User: The target is the Mu-like prophage FluMu DNA-binding protein Ner.

Target sequence: MSVLEKPKKTAEQDWHRADILAELKKNGWSLRSLAKEGQVSYNTLKTVLDKSYPKMERLVANAIGVPPEVIWAGRFAERNKRPTLQHKY

Starting nanobody, numbered sequentially: QLQLVESGGGLVQAGGSLRLSCTASGSALTMGWFRQGPGKEREFVASINRNGDGKYYVDSVKGRFTISRDNAKNTLYLQMNSLKSEDTAVYYCAARKSILEPLFDHWGKGTRVTVSS

Predicted structure:
Amino acid sequence: MSVLEKPKKTAEQDWHRADILAELKKNGWSLRSLAKEGQVSYNTLKTVLDKSYPKMERLVANAIGVPPEVIWAGRFAERNKRPTLQHKY
Amino acid sequence: QLQLVESGGGLVQAGGSLRLSCTASGSALTMGWFRQGPGKEREFVASINRNGDGKYYVDSVKGRFTISRDNAKNTLYLQMNSLKSEDTAVYYCAARKSILEPLFDHWGKGTRVTVSS
């Protein structure tokens, strides 16, 4: 018997970068303006679209208004081999 | 300090509907709903951006729940249709006043929803 009773459906799919940018725009943000607000370089923030980067993931997710695991379910599944990560909202 | 007061919870049979409301004492950017079922961690249910054109849902409620807001009344809504026993939880309203962390920094006391089979 599986010990895990299987966790909540683990969506292994991250949002497409085009969708991330569209939802940012709906919330009034470009990557450049969000980088400025978060006091990071544009190039630093842009890396989140291609690579796992928890701090930048939180910045983007906060700007959209969802927990980052909603946007990057696949990254969170890979990153969190341990019990469910307690995230801060 | 922003105050959030939920209402609309109750007992409902599976397949039924409820509408939750949350009145805020002032304006907020993102508002959302979380829930905590018996013996479970609090989980994200839905959120809506300030303009209302960004609405986001956890997969388990898509197609059944609809989030909306009325900014003139500082009120957030959650229309819950086709309720299932697994939707039983205390539902919390959450809000954000700024883009800084954490994502949601104001919380209501919750309203209980019980779905019986």

All structures and outcomes here are a model's predictions, unverified by measurement.

Does the nanobody's Y56V mutant show enhanced predicted affinity over the starting design, our reference?

Reply: No, predicted affinity is greatly diminished. Binder Y56 lies against target W15, E23, I64 and V66 and hydrogen-bonds to E23 and N27. With valine, the model finds no reliable binding arrangement, probably because this short side chain offers neither the ring's reach nor its hydroxyl.

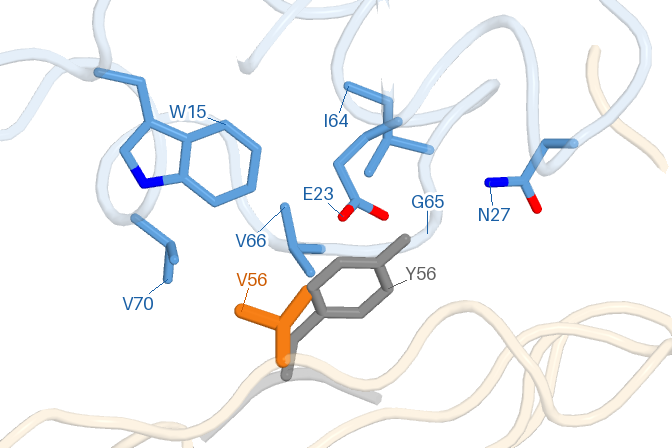
Y56V, with the old side chain gray, the new one orange, and target residues including W15, E23, N27 and V66 blue. In every panel, a dashed line is a polar contact in that particular model; a bond that most other predictions lack is treated as absent in the text.

User: Evaluate F104Y: predicted to be better, worse or equivalent?

Reply: Equivalent in the predictions. Binder F104 only grazes target G65, whereas tyrosine hydrogen-bonds to that residue's backbone. Binder L100 also gains contact with target E37. These additions bring no clear benefit, so the reference keeps F104.

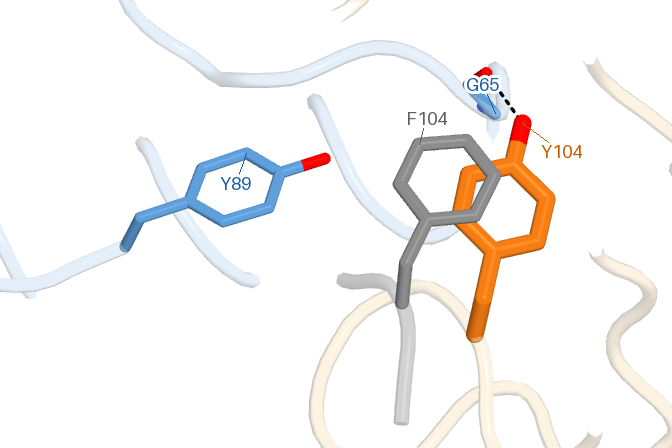
F104Y beside target G65 and Y89.

User: Is Y56D expected to make a better or a worse binder?

Reply: A far worse binder is expected, with no dependable placement on the target. Aspartate removes the ring that covers target W15, I64 and V66, and its negative charge would probably repel target E23.

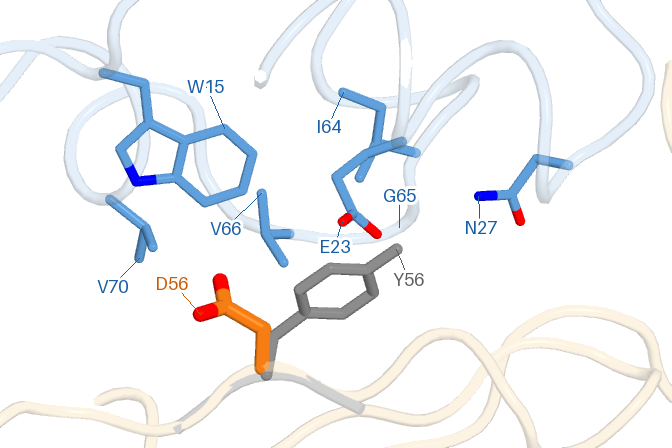
Y56D laid onto the reference pose, near target W15, E23, N27, I64 and V66.

User: Imagine a mutant differing from the reference only by D53W. How would its predicted affinity compare?

Reply: Lower predicted affinity than the reference. Binder D53 hydrogen-bonds through its backbone to target K26, and the mutant's docking is uncertain. Tryptophan could in principle make the same backbone bond, so its bulk or the lost charge may be responsible.

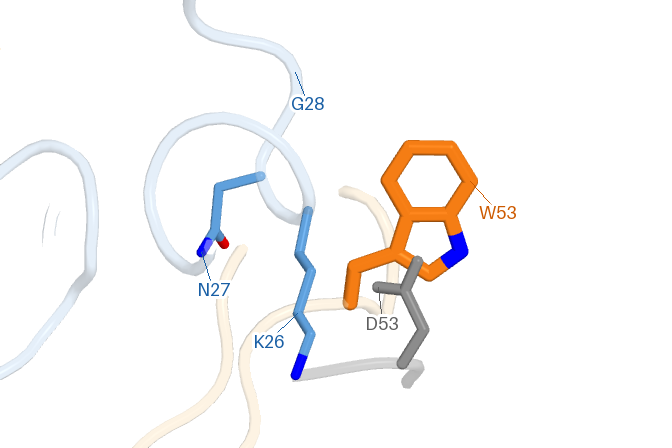
D53W beside target K26, N27 and G28.

User: Would the model prefer N49L over the reference for engaging the target?

Reply: No, the reference is predicted to bind far better. Binder N49 rests against target N27 and hydrogen-bonds to it. Leucine is similar in size but yields no convincing complex, suggesting that the polar amide matters here.

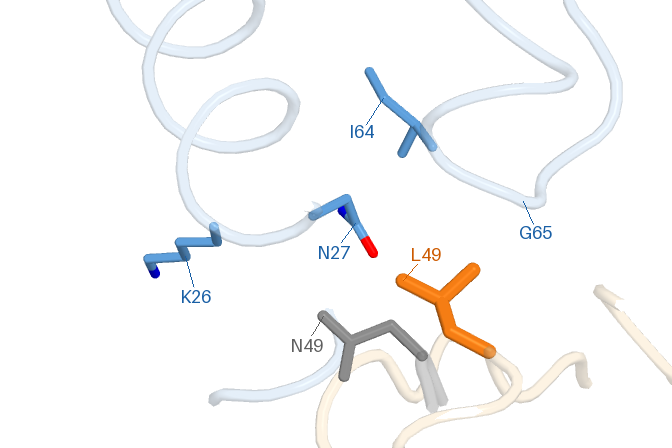
N49L with target K26, N27, I64 and G65.

User: Following L103Q, how does modelled binding compare with the reference?

Reply: It is modelled to bind worse. Binder L103 sits against target N62, G65, V66 and P67, while the glutamine mutant cannot be placed with confidence. A flexible polar side chain probably suits this largely nonpolar patch poorly.

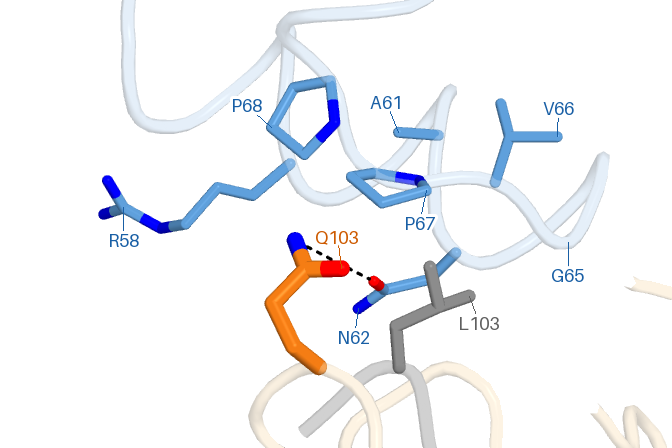
L103Q among target residues including N62, G65, V66 and P67.

User: Does R96I enhance predicted affinity over the reference?

Reply: Yes, predicted affinity is greatly enhanced, and this mutant becomes the reference. Binder R96 touches target N62 and hydrogen-bonds to its backbone. Isoleucine gives up that bond but fits against both N62 and G65.

Elsewhere, binder F34 gains target P67, and binder I99 gains packing and a backbone hydrogen bond with target N62, while binder L103 loses target G65 and V66. A compact hydrophobic residue at 96 may let the surrounding loop settle more favorably.

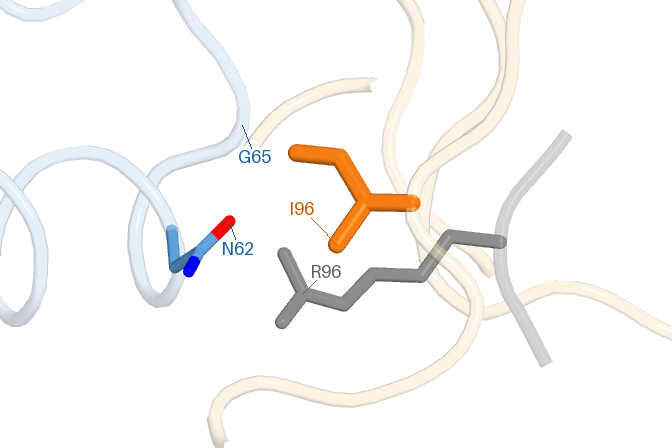
R96I beside target N62 and G65.

User: Evaluate S47K: better, worse or equivalent in the model?

Reply: A far worse binder in the model. Binder S47 hydrogen-bonds to the backbone of target G65, and lysine leaves no trustworthy pose. Its long, charged side chain probably cannot fit where serine approaches the target so closely.

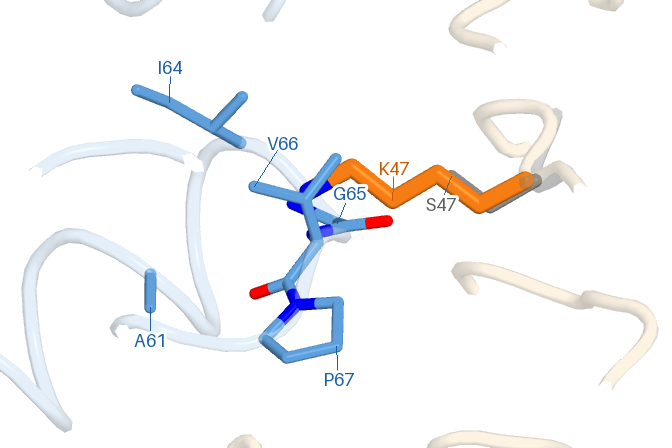
S47K laid onto the reference pose, near target I64, G65, V66 and P67.

User: Does L103W make the predicted binding better or worse?

Reply: Predicted binding is far worse. In the current reference, binder L103 contacts target R58, A61, N62 and P68. Tryptophan reaches target N62, G65, V66, P67, P68 and Y89, but the nanobody shifts. Binder F34, F44 and Y56 lose target P67, V70 and W15, respectively. The large ring seems to gain its own contacts at the expense of the wider interface.

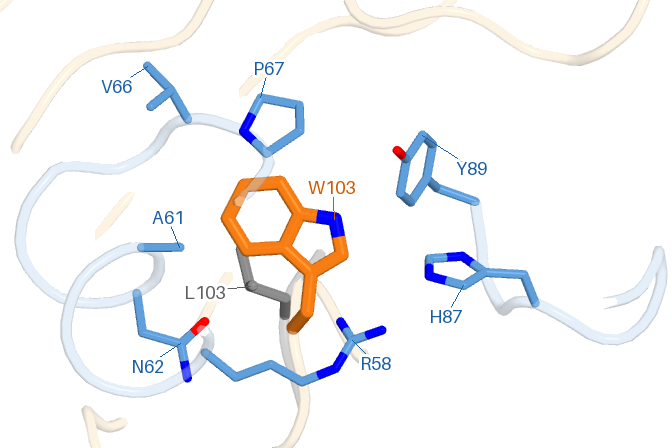
L103W among target residues including R58, N62, P67 and Y89.

User: Suppose I99D is the only replacement in the reference. How would computed affinity compare?

Reply: Computed affinity is much lower. Binder I99 nestles against target W29, E37, N62 and A63, with its backbone hydrogen-bonded to N62. Aspartate gives no credible docking, plausibly because it removes hydrophobic packing and brings a negative charge near target E37.

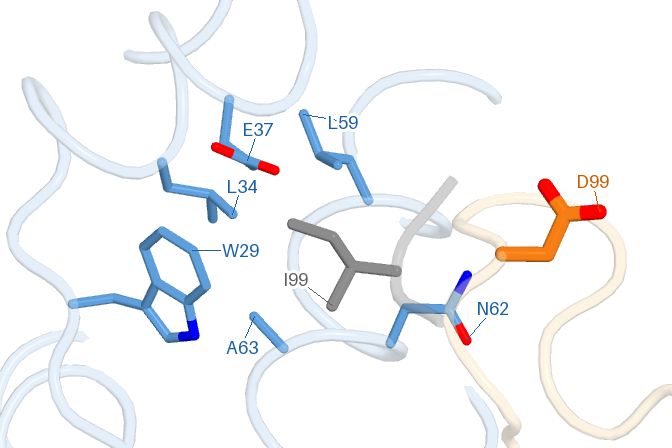
I99D laid onto the reference pose, near target W29, E37, N62 and A63.

User: Would the predictions favor F104N over the reference?

Reply: No, the reference is predicted to bind far better. Binder F104 now lies along target G65, V66 and P67, whereas asparagine makes no lasting contact. Neighboring binder L103 also loses target A61, N62 and P68. Together with the earlier tolerance of tyrosine, this suggests that an aromatic ring helps support the loop.

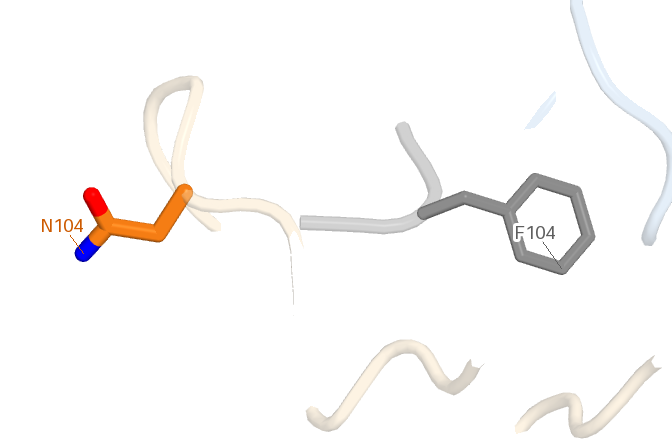
F104N, with the reference binder laid onto the mutant's pose.

User: Following G54P, how does predicted binding compare?

Reply: It is predicted to bind better, so the reference becomes G54P/R96I. Binder G54 has no consistent contact with the target, but proline rests on target K26 and N27. Binder F44 also picks up target V66. Proline may help both by adding surface and by stiffening its loop.

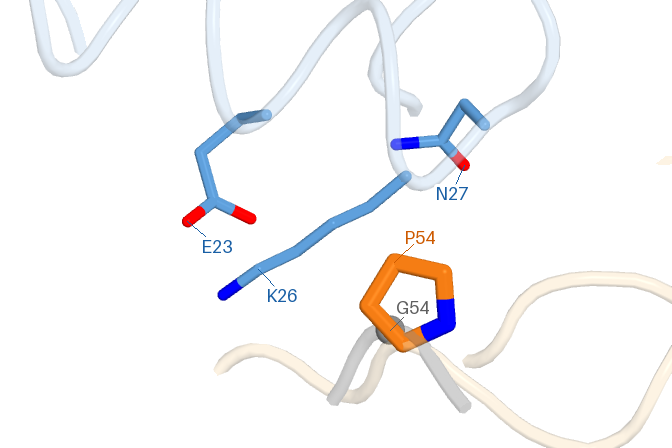
G54P beside target E23, K26 and N27.

User: Does the Y56I mutant show enhanced affinity in the model?

Reply: No, modelled affinity is sharply diminished. Isoleucine still touches target E23 and V66, but loses tyrosine's packing with target W15 and I64 and its hydrogen bonds to E23 and N27. Hydrophobic character alone appears insufficient here.

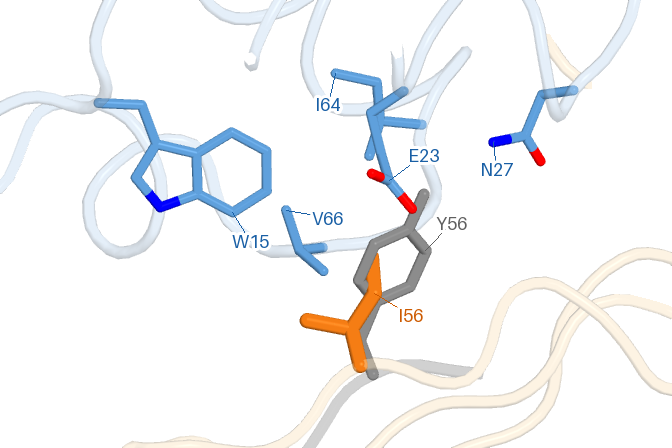
Y56I with target W15, E23, N27, I64 and V66.

User: Evaluate I96H: is the prediction better, worse or equivalent?

Reply: A far worse binder is predicted. Binder I96 contacts target N62 and G65, while histidine keeps only N62 and the pose moves. Binder L103 takes over target G65 and V66 from binder F104 and gains a backbone hydrogen bond to target N62. Like arginine, histidine may be too polar or awkwardly shaped for this spot.

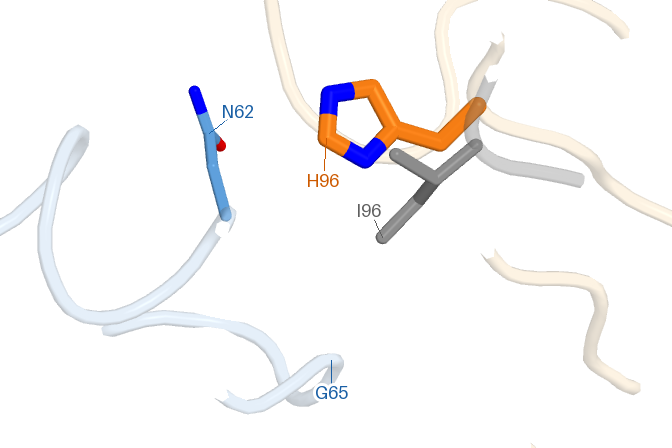
I96H beside target N62 and G65.

User: Is S47L predicted to give a better or a worse binder?

Reply: It is predicted to give a much worse one, with no well-defined complex. Leucine cannot reproduce the hydrogen bond from binder S47 to the backbone of target G65 and, like lysine, probably crowds the site.

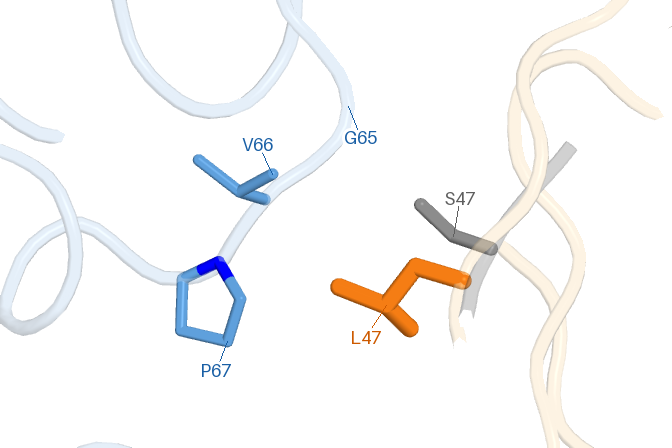
S47L near target G65, V66 and P67.

User: Imagine the reference with only Y56R changed. What affinity is expected?

Reply: Much lower affinity is expected. Arginine forms a salt bridge with target E23 and touches V66, but lacks tyrosine's contacts with target W15, N27 and I64. Pairing charges apparently cannot make up for the combined ring and hydroxyl.

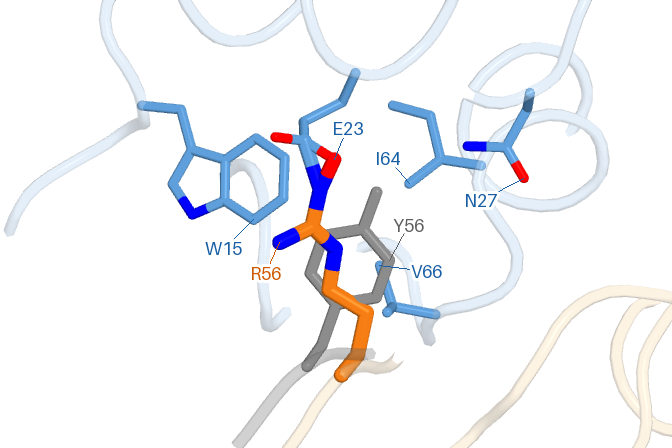
Y56R with target W15, E23, N27, I64 and V66.

User: Would the model prefer S47G for engaging the target?

Reply: No, the reference is modelled to bind far better. Glycine loses serine's hydrogen bond to the backbone of target G65 and makes no stable contact in its place. Crowding cannot explain this result, which points to the hydroxyl itself, although added flexibility could contribute.

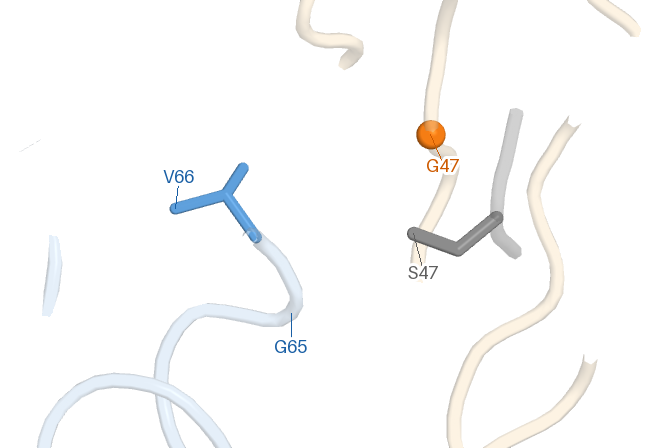
S47G beside target G65 and V66.

User: Following L103P, how does computed binding compare with the reference?

Reply: It is computed to bind better, and the replacement joins the reference. Binder L103 touches target A61, N62 and P68 at this stage; proline keeps N62 and P68 and trades A61 for R58. That small exchange does not clearly explain the gain. Being compact, nonpolar and rigid, proline may hold the loop in a favorable shape.

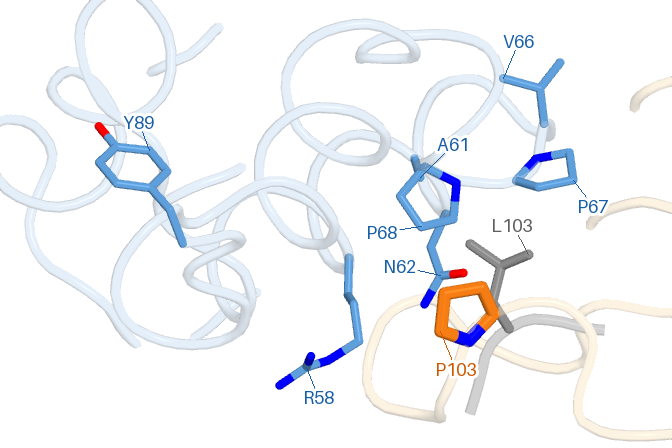
L103P among target residues including R58, A61, N62 and P68.

User: Does I99V show enhanced predicted affinity over the reference?

Reply: No, predicted affinity is comparable, so binder I99 stays. Both residues contact target E37, L59 and N62 and form a backbone hydrogen bond to N62. Valine loses target W29 but gains L34 and A63, suggesting that either branched hydrophobic side chain can serve.

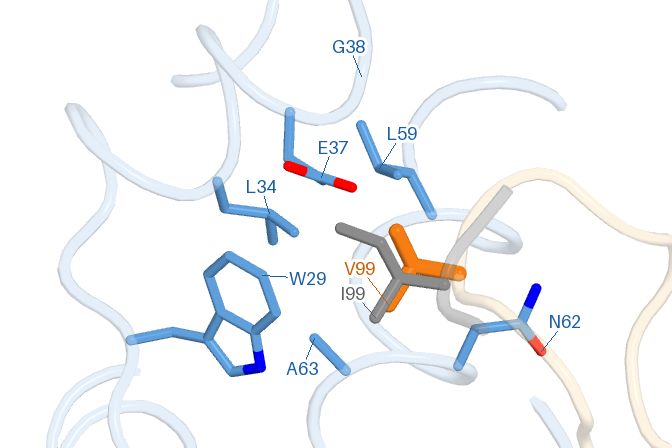
I99V among target residues including W29, L34, E37, L59 and A63.

User: Which design comes out best, and what does this target want from a binder?

Reply: G54P/R96I/L103P comes out best and is predicted to bind far better than the start, with a confidently modelled interface.

Its sequence is: QLQLVESGGGLVQAGGSLRLSCTASGSALTMGWFRQGPGKEREFVASINRNGDPKYYVDSVKGRFTISRDNAKNTLYLQMNSLKSEDTAVYYCAAIKSILEPPFDHWGKGTRVTVSS

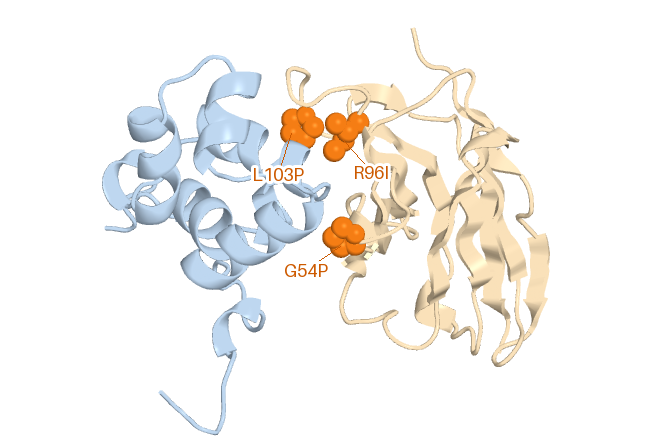
The whole final complex, with the target pale blue, the binder pale orange and the G54P/R96I/L103P side chains as orange spheres.

The predictions favor a binder that covers the target's G65 to P68 loop and the nearby helical residues with nonpolar surface, supported by well-placed hydrogen bonds. On the binder, they favor tyrosine at 56, with its ring against target W15, I64 and V66 and its hydrogen bonds to E23 and N27. They also favor serine at 47 for the backbone of target G65, and asparagine at 49 for target N27.

Around target N62, the preferred binder residues are compact and hydrophobic: isoleucine at 96, isoleucine or valine at 99, and proline at 103. An aromatic ring at binder 104 suits target G65 to P67, and proline at binder 54 suits target K26 and N27.

The predictions argue against aliphatic or charged replacements for binder Y56, enlarging or removing the side chain at 47, and leucine at 49. They also disfavor tryptophan at 53 or 103, arginine or histidine at 96, aspartate at 99, and polar amides at 103 or 104. An added salt bridge or broader local contact is not expected to help when it costs the packing that is already there.